# Mutating a nanobody against a guanylate cyclase domain-containing protein

The target was a guanylate cyclase domain-containing protein from unclassified Elusimicrobiota.

Target sequence, possibly a single domain: MRKKTGGMTTKQFFGLVRGRNARNAAAVDARINKACGAELTVVSCDSSGFSRKTHEHGIIEFMDNMVKCHDALEKIVARHDGITLSDKADNLMLTFAEPLKAAACCIEMHRWLKRRNRSVPERKKYNICVGIHHGPLLRFADDAYGPAVNVAFKLGEDVAGKDDLMITGQVNEIIKKKFRTDYSRHVTIGGVTFDVYKVKYR

Starting nanobody, numbered sequentially along the chain: EVQLVESGGGLVQPGGSLTLSCAASGSIDFPYNMAWYRQAPGKKRELVAGIVFVGKAIYADSVKGRFTISRDNAKNSVYLQMNSLRAEDTAVYYCAVQLGLDDEPDHWGQGTLVTVSS

Predicted starting complex, target first:
């Protein structure tokens, strides 16, 4: 059962936005920002090889395998004080109060999958592609929107390869004291350029 | 190689308290988790408590509320505060380093004996 966090649902949010006009805009915006505004570390975990494996083995078998892996990964997330905000199709969205916990969690998730994969046949192996960013967003009971979400998802979906942990420069400045990171490249998202680093782990 | 050195075991009366300490040295891949296990005579080694690198602790049901695990990452050390000790807590206690708390430990200490007896 998902833990409720103090916030409106996305349905309530869209209801407020639909009722927003020139007279009430400041009050509506203040209410939304007070209730939902946050600065969080966002993690996007994308399933490696989703299209290929669903084509080769069928979507139901892939989803069965994926859900069981996600159940185990969510225990690791909870142990690091993370919240699994969404578990949809081939993606997990996680939030953390701070980047250090997110990075440690993601490395343990990769390691758990690596060890688990040694004991299963090739068709059941499961790997993820991970992106992390820290920044402002609107957080709801059932989803999140905003710049931090967009950046994390771009990294996880488009930049991170299999077993990668990709982070922005903002995250790197906090975690590089504890973890080894290497510069990777620039990424432009919504007209803003981010330095991206790969976290090295074994 | 990784070495683990436990200390703090001994003889204690029922209801008493002890603090176990364990220092890890050597080449350790960050992040790593630490745990305490115990083995009573004639029994299997069992997890007592574990703690992730940055985050929460977990406990065996038999010790919840009585034992507290903590760690000092700057010293690569883990501690087990044992309160309200009972005769059934008598065991050799082992420090462990492991990559995940649900995984088998990668490294073990030598063990330290805790005896709870009148």
């Amino acid at each position: 059962m998902r833990k409720k966090t103090g916030g409106m649902t996305t349905k309530q949010f869209f209801g407020l936005v639909r009722g927003r006009n020139a007279r009430n805009a400041a009050a509506v915006d203040a209410r939304i920002n007070k209730a939902c505004g946050a600065e969080l570390t966002v993690v996007s975990c994308d399933s490696s090889g989703f299209s290929r494996k669903t084509h080769e083995h069928g979507i139901i078998e892939f989803m069965d395998n994926m859900v069981k892996c996600h159940d185990a990964l969510e225990k690791i997330v909870a142990r690091h004080d993370g919240i699994t905000l969404s578990d949809k199709a081939d993606n997990l969205m996680l939030t953390f109060a701070e980047p250090l916990k997110a990075a440690a969690c993601c490395i343990e998730m990769h390691r758990w999958l690596k060890r688990r994969n040694r004991s299963v046949p090739e068709r059941k192996k499961y790997n993820i592609c991970v992106g992390i960013h820290h920044g402002p967003l609107l957080r709801f009971a059932d989803d999140a929107y905003g710049p931090a979400v967009n950046v994390a998802f771009k990294l996880g979906e488009d930049v991170a390869g299999k077993d990668d942990l990709m982070i922005t420069g903002q995250v790197n400045e906090i975690i590089k004291k504890k973890f080894r990171t290497d510069y990777s490249r620039h990424v432009t998202i919504g007209g803003v350029t981010f330095d991206v680093y790969k976290v090295k782990y074994r | 190689e990784v070495q683990l050195v436990e200390s703090g075991g001994g003889l204690v009366q029922p209801g008493g308290s002890l603090t176990l300490s364990c220092a890890a040295s050597g080449s350790i891949d960050f992040p790593y988790n630490m745990a305490w296990y115990r083995q009573a005579p004639g029994k299997k080694r069992e997890l007592v408590a574990g703690i992730v690198f940055v985050g929460k602790a977990i406990y065996a049901d038999s010790v919840k509320g009585r034992f507290t695990i903590s760690r000092d990452n700057a010293k690569n050390s883990v501690y087990l505060q044992m309160n309200s000790l009972r005769a059934e807590d008598t065991a050799v206690y082992y420090c462990a380093v492991q990559l995940g708390l649900d995984d088998e430990p990668d490294h073990w200490g030598q063990g330290t004996l805790v005896t709870v007896s009148s």

None of these binders was made or assayed, so every structure and binding effect described is a prediction.

Variant 1. F53Y+L99G was predicted to be advantageous. In the binder's CDR3, L99 had rested against target R111 and R115, whereas glycine only grazed target E108 and R111. In CDR2, position 53 traded a faint contact with target F179 for one with K178. Binder D106 also lost its salt bridge to target R115, so the contacts offered no clear reason for the gain. Both mutations entered the working design.

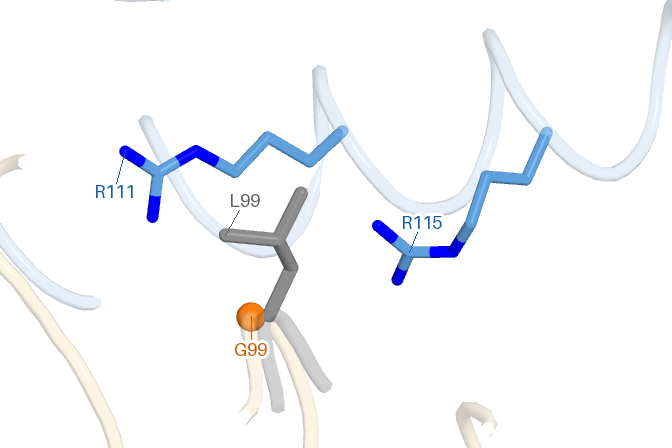
L99G near target R111 and R115, with the old side chain in gray, the new one in orange and target residues in blue. Dashes in these pictures mark polar contacts in a single prediction; some don't hold up in repeat predictions, and the text doesn't count them.

Variant 2. I58T+G99N+G100S made the nanobody more likely to bind, by the model. The new S100 hydrogen-bonded to target E108, a natural partner for a hydroxyl, and N99 settled against target R111, while T58 in CDR2 largely withdrew from target R79. Target R115 gained a bond to the backbone of binder E104 and recovered its salt bridge with binder D106, although binder K56 lost one with target D81. All three mutations were kept, their separate contributions unresolved.

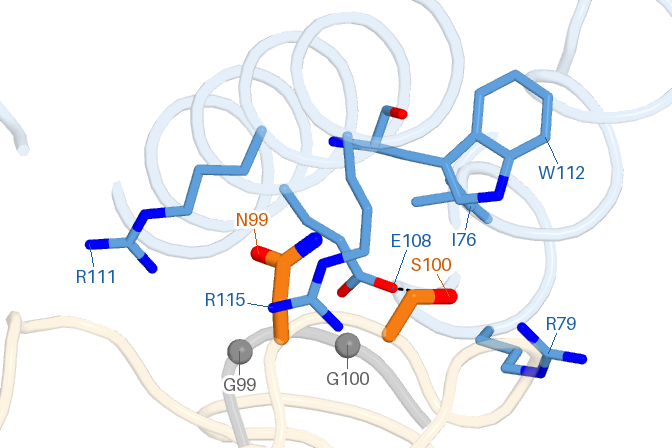
G100S and G99N with target residues including E108, R111 and W112.

Variant 3. D106Y was predicted to be damaging. The CDR3 aspartate had paired with target R115, but tyrosine found no lasting partner, and binder D103 lost its own salt bridge to that arginine. New hydrogen bonds from binder N99 to target E108 and R111 apparently did not compensate. D106 stayed.

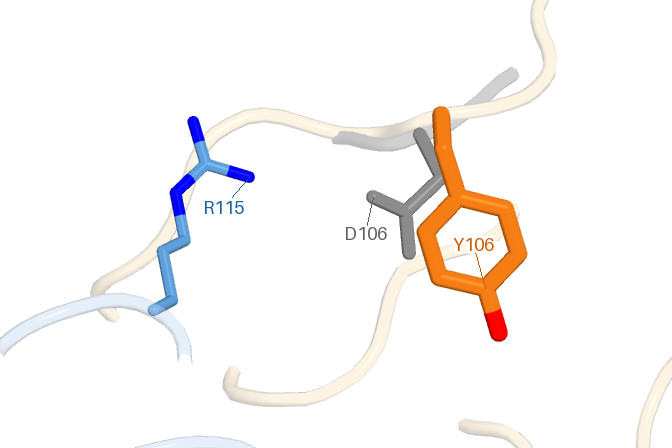
D106Y beside target R115.

Variant 4. With P31L+K56S, the model judged binding far less likely. In CDR1, P31 had nestled against target A104, I107 and F179. In CDR2, K56 had lain along target R79 and D81, sharing a backbone hydrogen bond with R79. The variant could not be placed reliably on the target and was dropped, with neither mutation singled out as the cause.

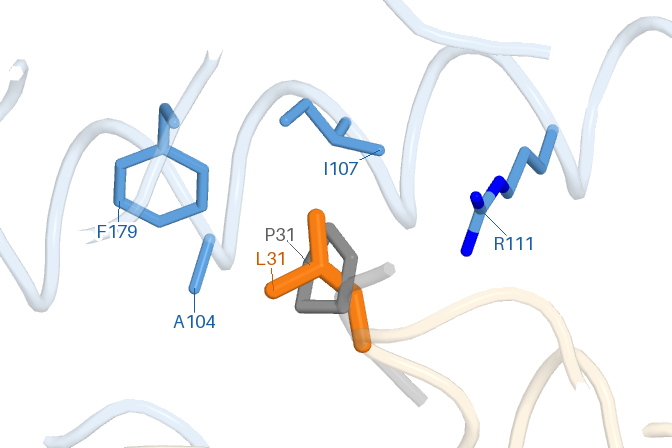
P31L among target A104, I107, R111 and F179.

Variant 5. D29L+L101I+D106P was predicted to be severely damaging. It removed the binder carboxylates that had paired with target R202 and R115, and reshaped the CDR3 side chain resting on target R79. Lost charge pairing or a loop constrained by proline might have been responsible, but there was no dependable complex to inspect. The working design was unchanged.

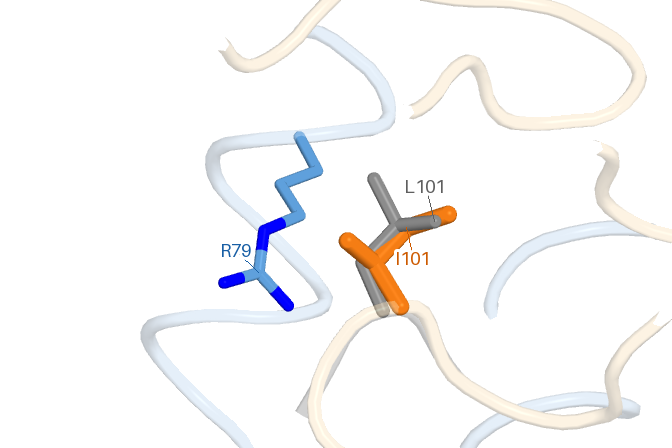
L101I next to target R79.

Variant 6. N99G, a return to glycine, was advantageous in the prediction and was adopted. Position 99 gave up its close contact with target R111, and binder D103 lost its salt bridge to target R115. In exchange, binder S100 reached target W112, and the backbone of binder L101 hydrogen-bonded to target E108. Glycine probably let its neighbours seat better. The result also suggested that the gain in variant 2 had come from I58T, G100S or both.

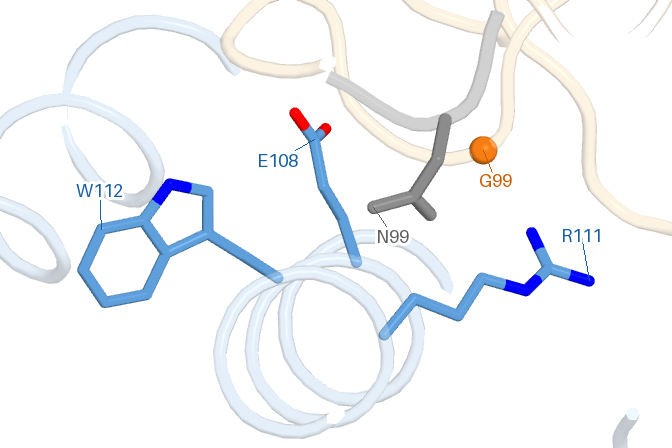
N99G with target E108, R111 and W112.

Variant 7. Y53F left the nanobody less likely to bind, by the model. Phenylalanine leaned on target L100, whereas tyrosine had merely brushed target K178, so closer contact did not mean a better design. The hydroxyl may suit a position near a lysine, though no specific bond explained the preference. Y53 was retained.

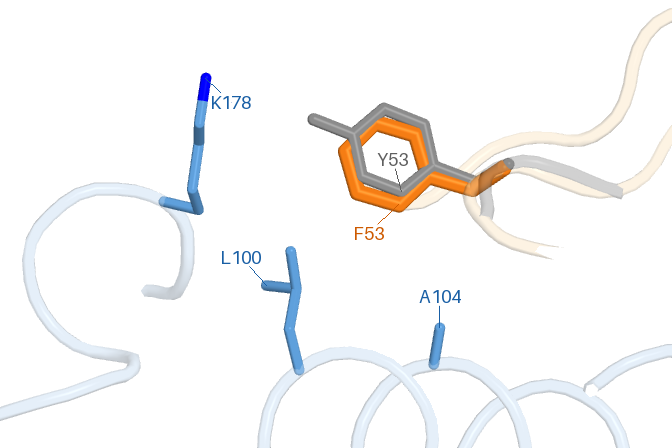
Y53F near target L100, A104 and K178.

Variant 8. P31M was predicted to be highly damaging. Methionine preserved the backbone hydrogen bond to target R111 and the contact with F179, but lost the packing against A104 and I107. Neighbouring binder F30 also lost its backbone bond to target R111. Proline, which was kept, probably both fitted this hydrophobic patch and held CDR1 in shape, which a long, flexible side chain would struggle to do.

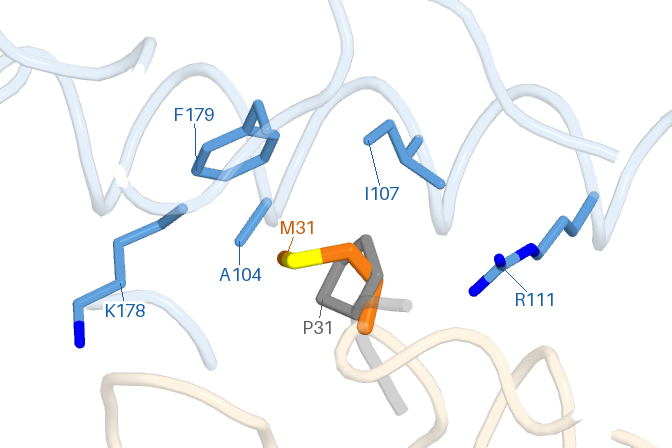
P31M with target A104, I107, R111, K178 and F179.

Variant 9. N33R+S100N+L101E made modelled binding much less likely and was rejected. All three original residues had hydrogen-bonded to target E108, with L101 doing so through its backbone. No trustworthy arrangement emerged for the variant. Although arginine could in principle pair with target E108, and glutamate with target R79, the added bulk and charge may have disrupted a closely fitted network.

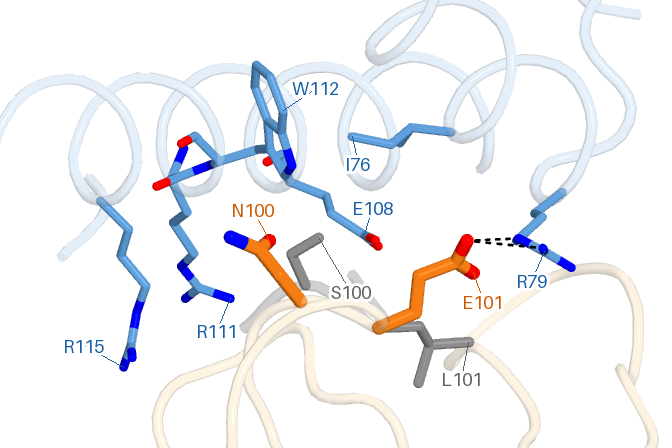
S100N and L101E with target residues including R79, E108 and W112.

Variant 10. For F30Y+G55R, the prediction was strongly damaging. Binder F30 had lain against target K178 and F179, while G55 in CDR2 had skimmed target R79, H80 and D81. An arginine there could have crowded the loop or repelled target R79, but the binding geometry was uncertain and F30Y could have contributed. Neither was kept.

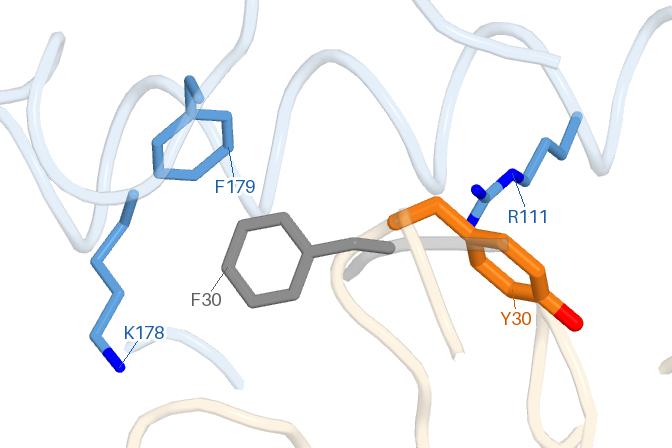
F30Y overlaid on the working design's pose, near target R111, K178 and F179.

Variant 11. D29V+P31F+K56S was far less likely to bind, by the model, and was set aside. It removed the charge that paired with target R202, put a large ring where proline had met target A104 and I107, and shortened the side chain along target R79 and D81. No convincing complex resulted. The outcome was consistent with a need for binder P31, without isolating it.

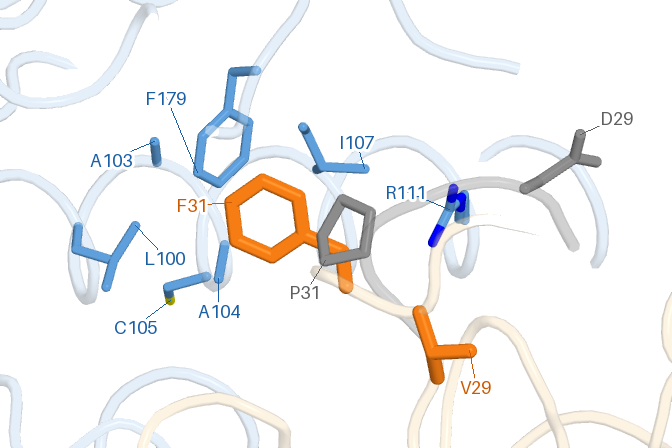
P31F and D29V overlaid on the working design's pose, with target residues including A104, I107 and F179.

Variant 12. G55F alone was predicted to be very damaging. Glycine had made only glancing contact with target R79, H80 and D81, yet its replacement left the nanobody without a well-defined placement. As arginine here had also accompanied a steep decline, the site may lack room for a large side chain or need a backbone shape that favors glycine. G55 remained.

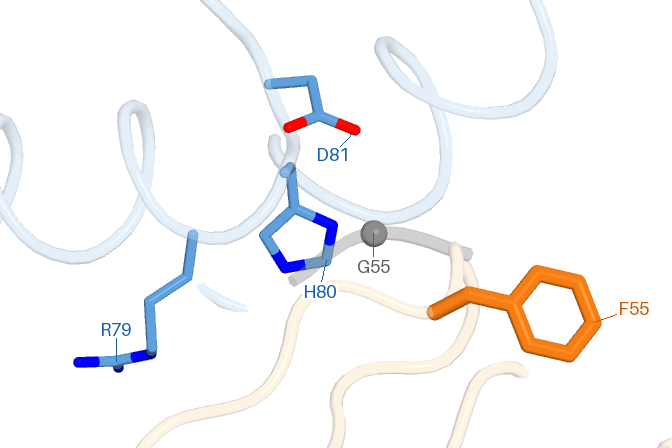
G55F overlaid on the working design's pose, beside target R79, H80 and D81.

Variant 13. F30M+K56W+S100R sharply lowered the computed likelihood of binding and was discarded. It altered all three loops, replacing the ring on target K178 and F179, the lysine along target R79 and D81, and the small hydroxyl bonded to target E108. Crowding by tryptophan or arginine was plausible, but the model gave no reliable structure to check.

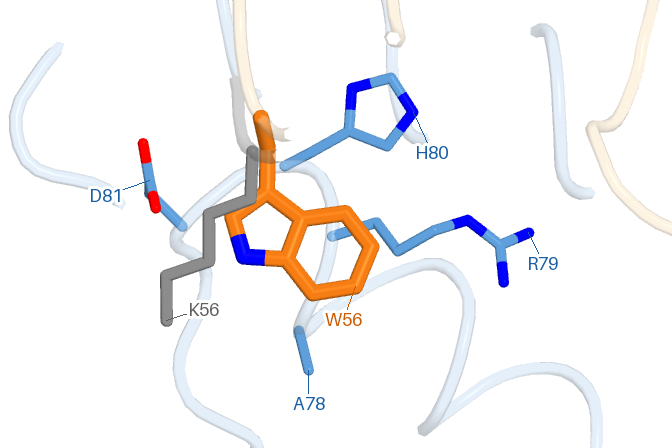
K56W overlaid on the working design's pose, with target A78, R79, H80 and D81.

Variant 14. D106W was predicted to be tolerated, with essentially no change. Tryptophan gave up the salt bridge to target R115 and lay against target R111 instead, as aromatic rings often do with arginine. That contact, which tyrosine had not made in variant 3, may have offset the loss. With no gain, the working design kept D106.

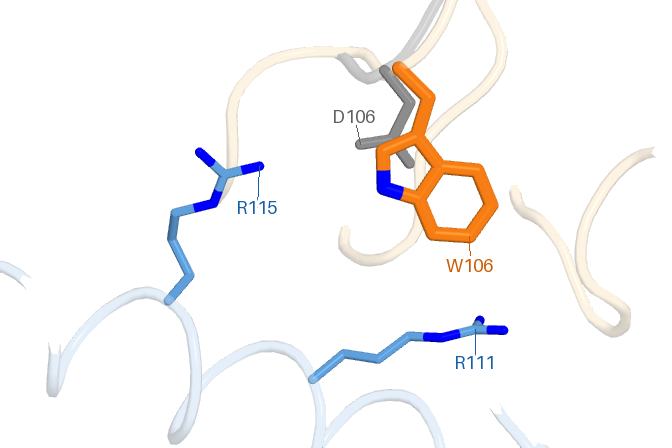
D106W with target R111 and R115.

Variant 15. N33Y+V54L was markedly damaging in the model and was not adopted. Y33 in CDR1 still hydrogen-bonded to target E108 and added contact with R79, while L54 in CDR2 touched target L100 and K101 as valine had. Elsewhere, binder Y53 packed against target K178, and binder D103 regained its salt bridge to target R115. However, binder P31, V52 and S100 lost their packing against target F179, R79 and W112, respectively. The larger side chains may have shifted all three loops out of place.

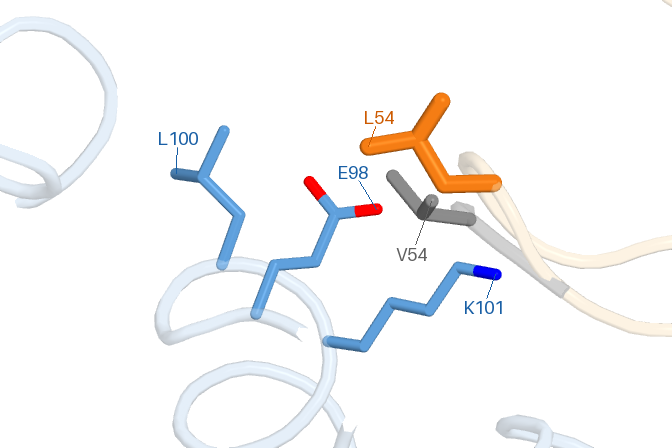
V54L near target E98, L100 and K101.

The best design overall was variant 6, which carried F53Y+I58T+L99G+G100S relative to the start. It was predicted to be far more likely to bind than the starting nanobody, and its interface was modelled with confidence.

Final sequence: EVQLVESGGGLVQPGGSLTLSCAASGSIDFPYNMAWYRQAPGKKRELVAGIVYVGKATYADSVKGRFTISRDNAKNSVYLQMNSLRAEDTAVYYCAVQGSLDDEPDHWGQGTLVTVSS

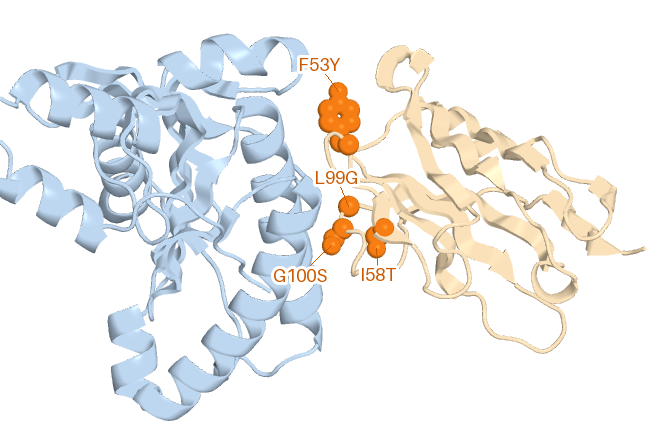
The whole final complex, with the target in pale blue, the binder in pale orange and side chains that differ from the start as orange spheres.

Against this target, the predictions favored a CDR1 with proline at 31 on the hydrophobic patch of target A104, I107 and F179, and with the backbone at 30 and 31 bonded to target R111. The best design also placed an acid at 29 by target R202, an aromatic ring at 30 on target K178 and F179, and a small amide at 33 by target E108, though these were only mutated in combinations. In CDR2, the predictions favored tyrosine at 53 and glycine at 55, alongside compact valines at 52 and 54 and a lysine at 56 lying along target R79 and D81.

In CDR3, the favored arrangement was glycine at 99, a small hydroxyl at 100 bonded to target E108, and leucine at 101 against target R79. Acids at binder 102 and 106 paired with target R79 and R115, although tryptophan was tolerated at 106. By the model, the clearest things to avoid were replacing the binder's P31 and adding bulk at its G55, while combinations that enlarged the small polar residues facing target E108 also fared poorly.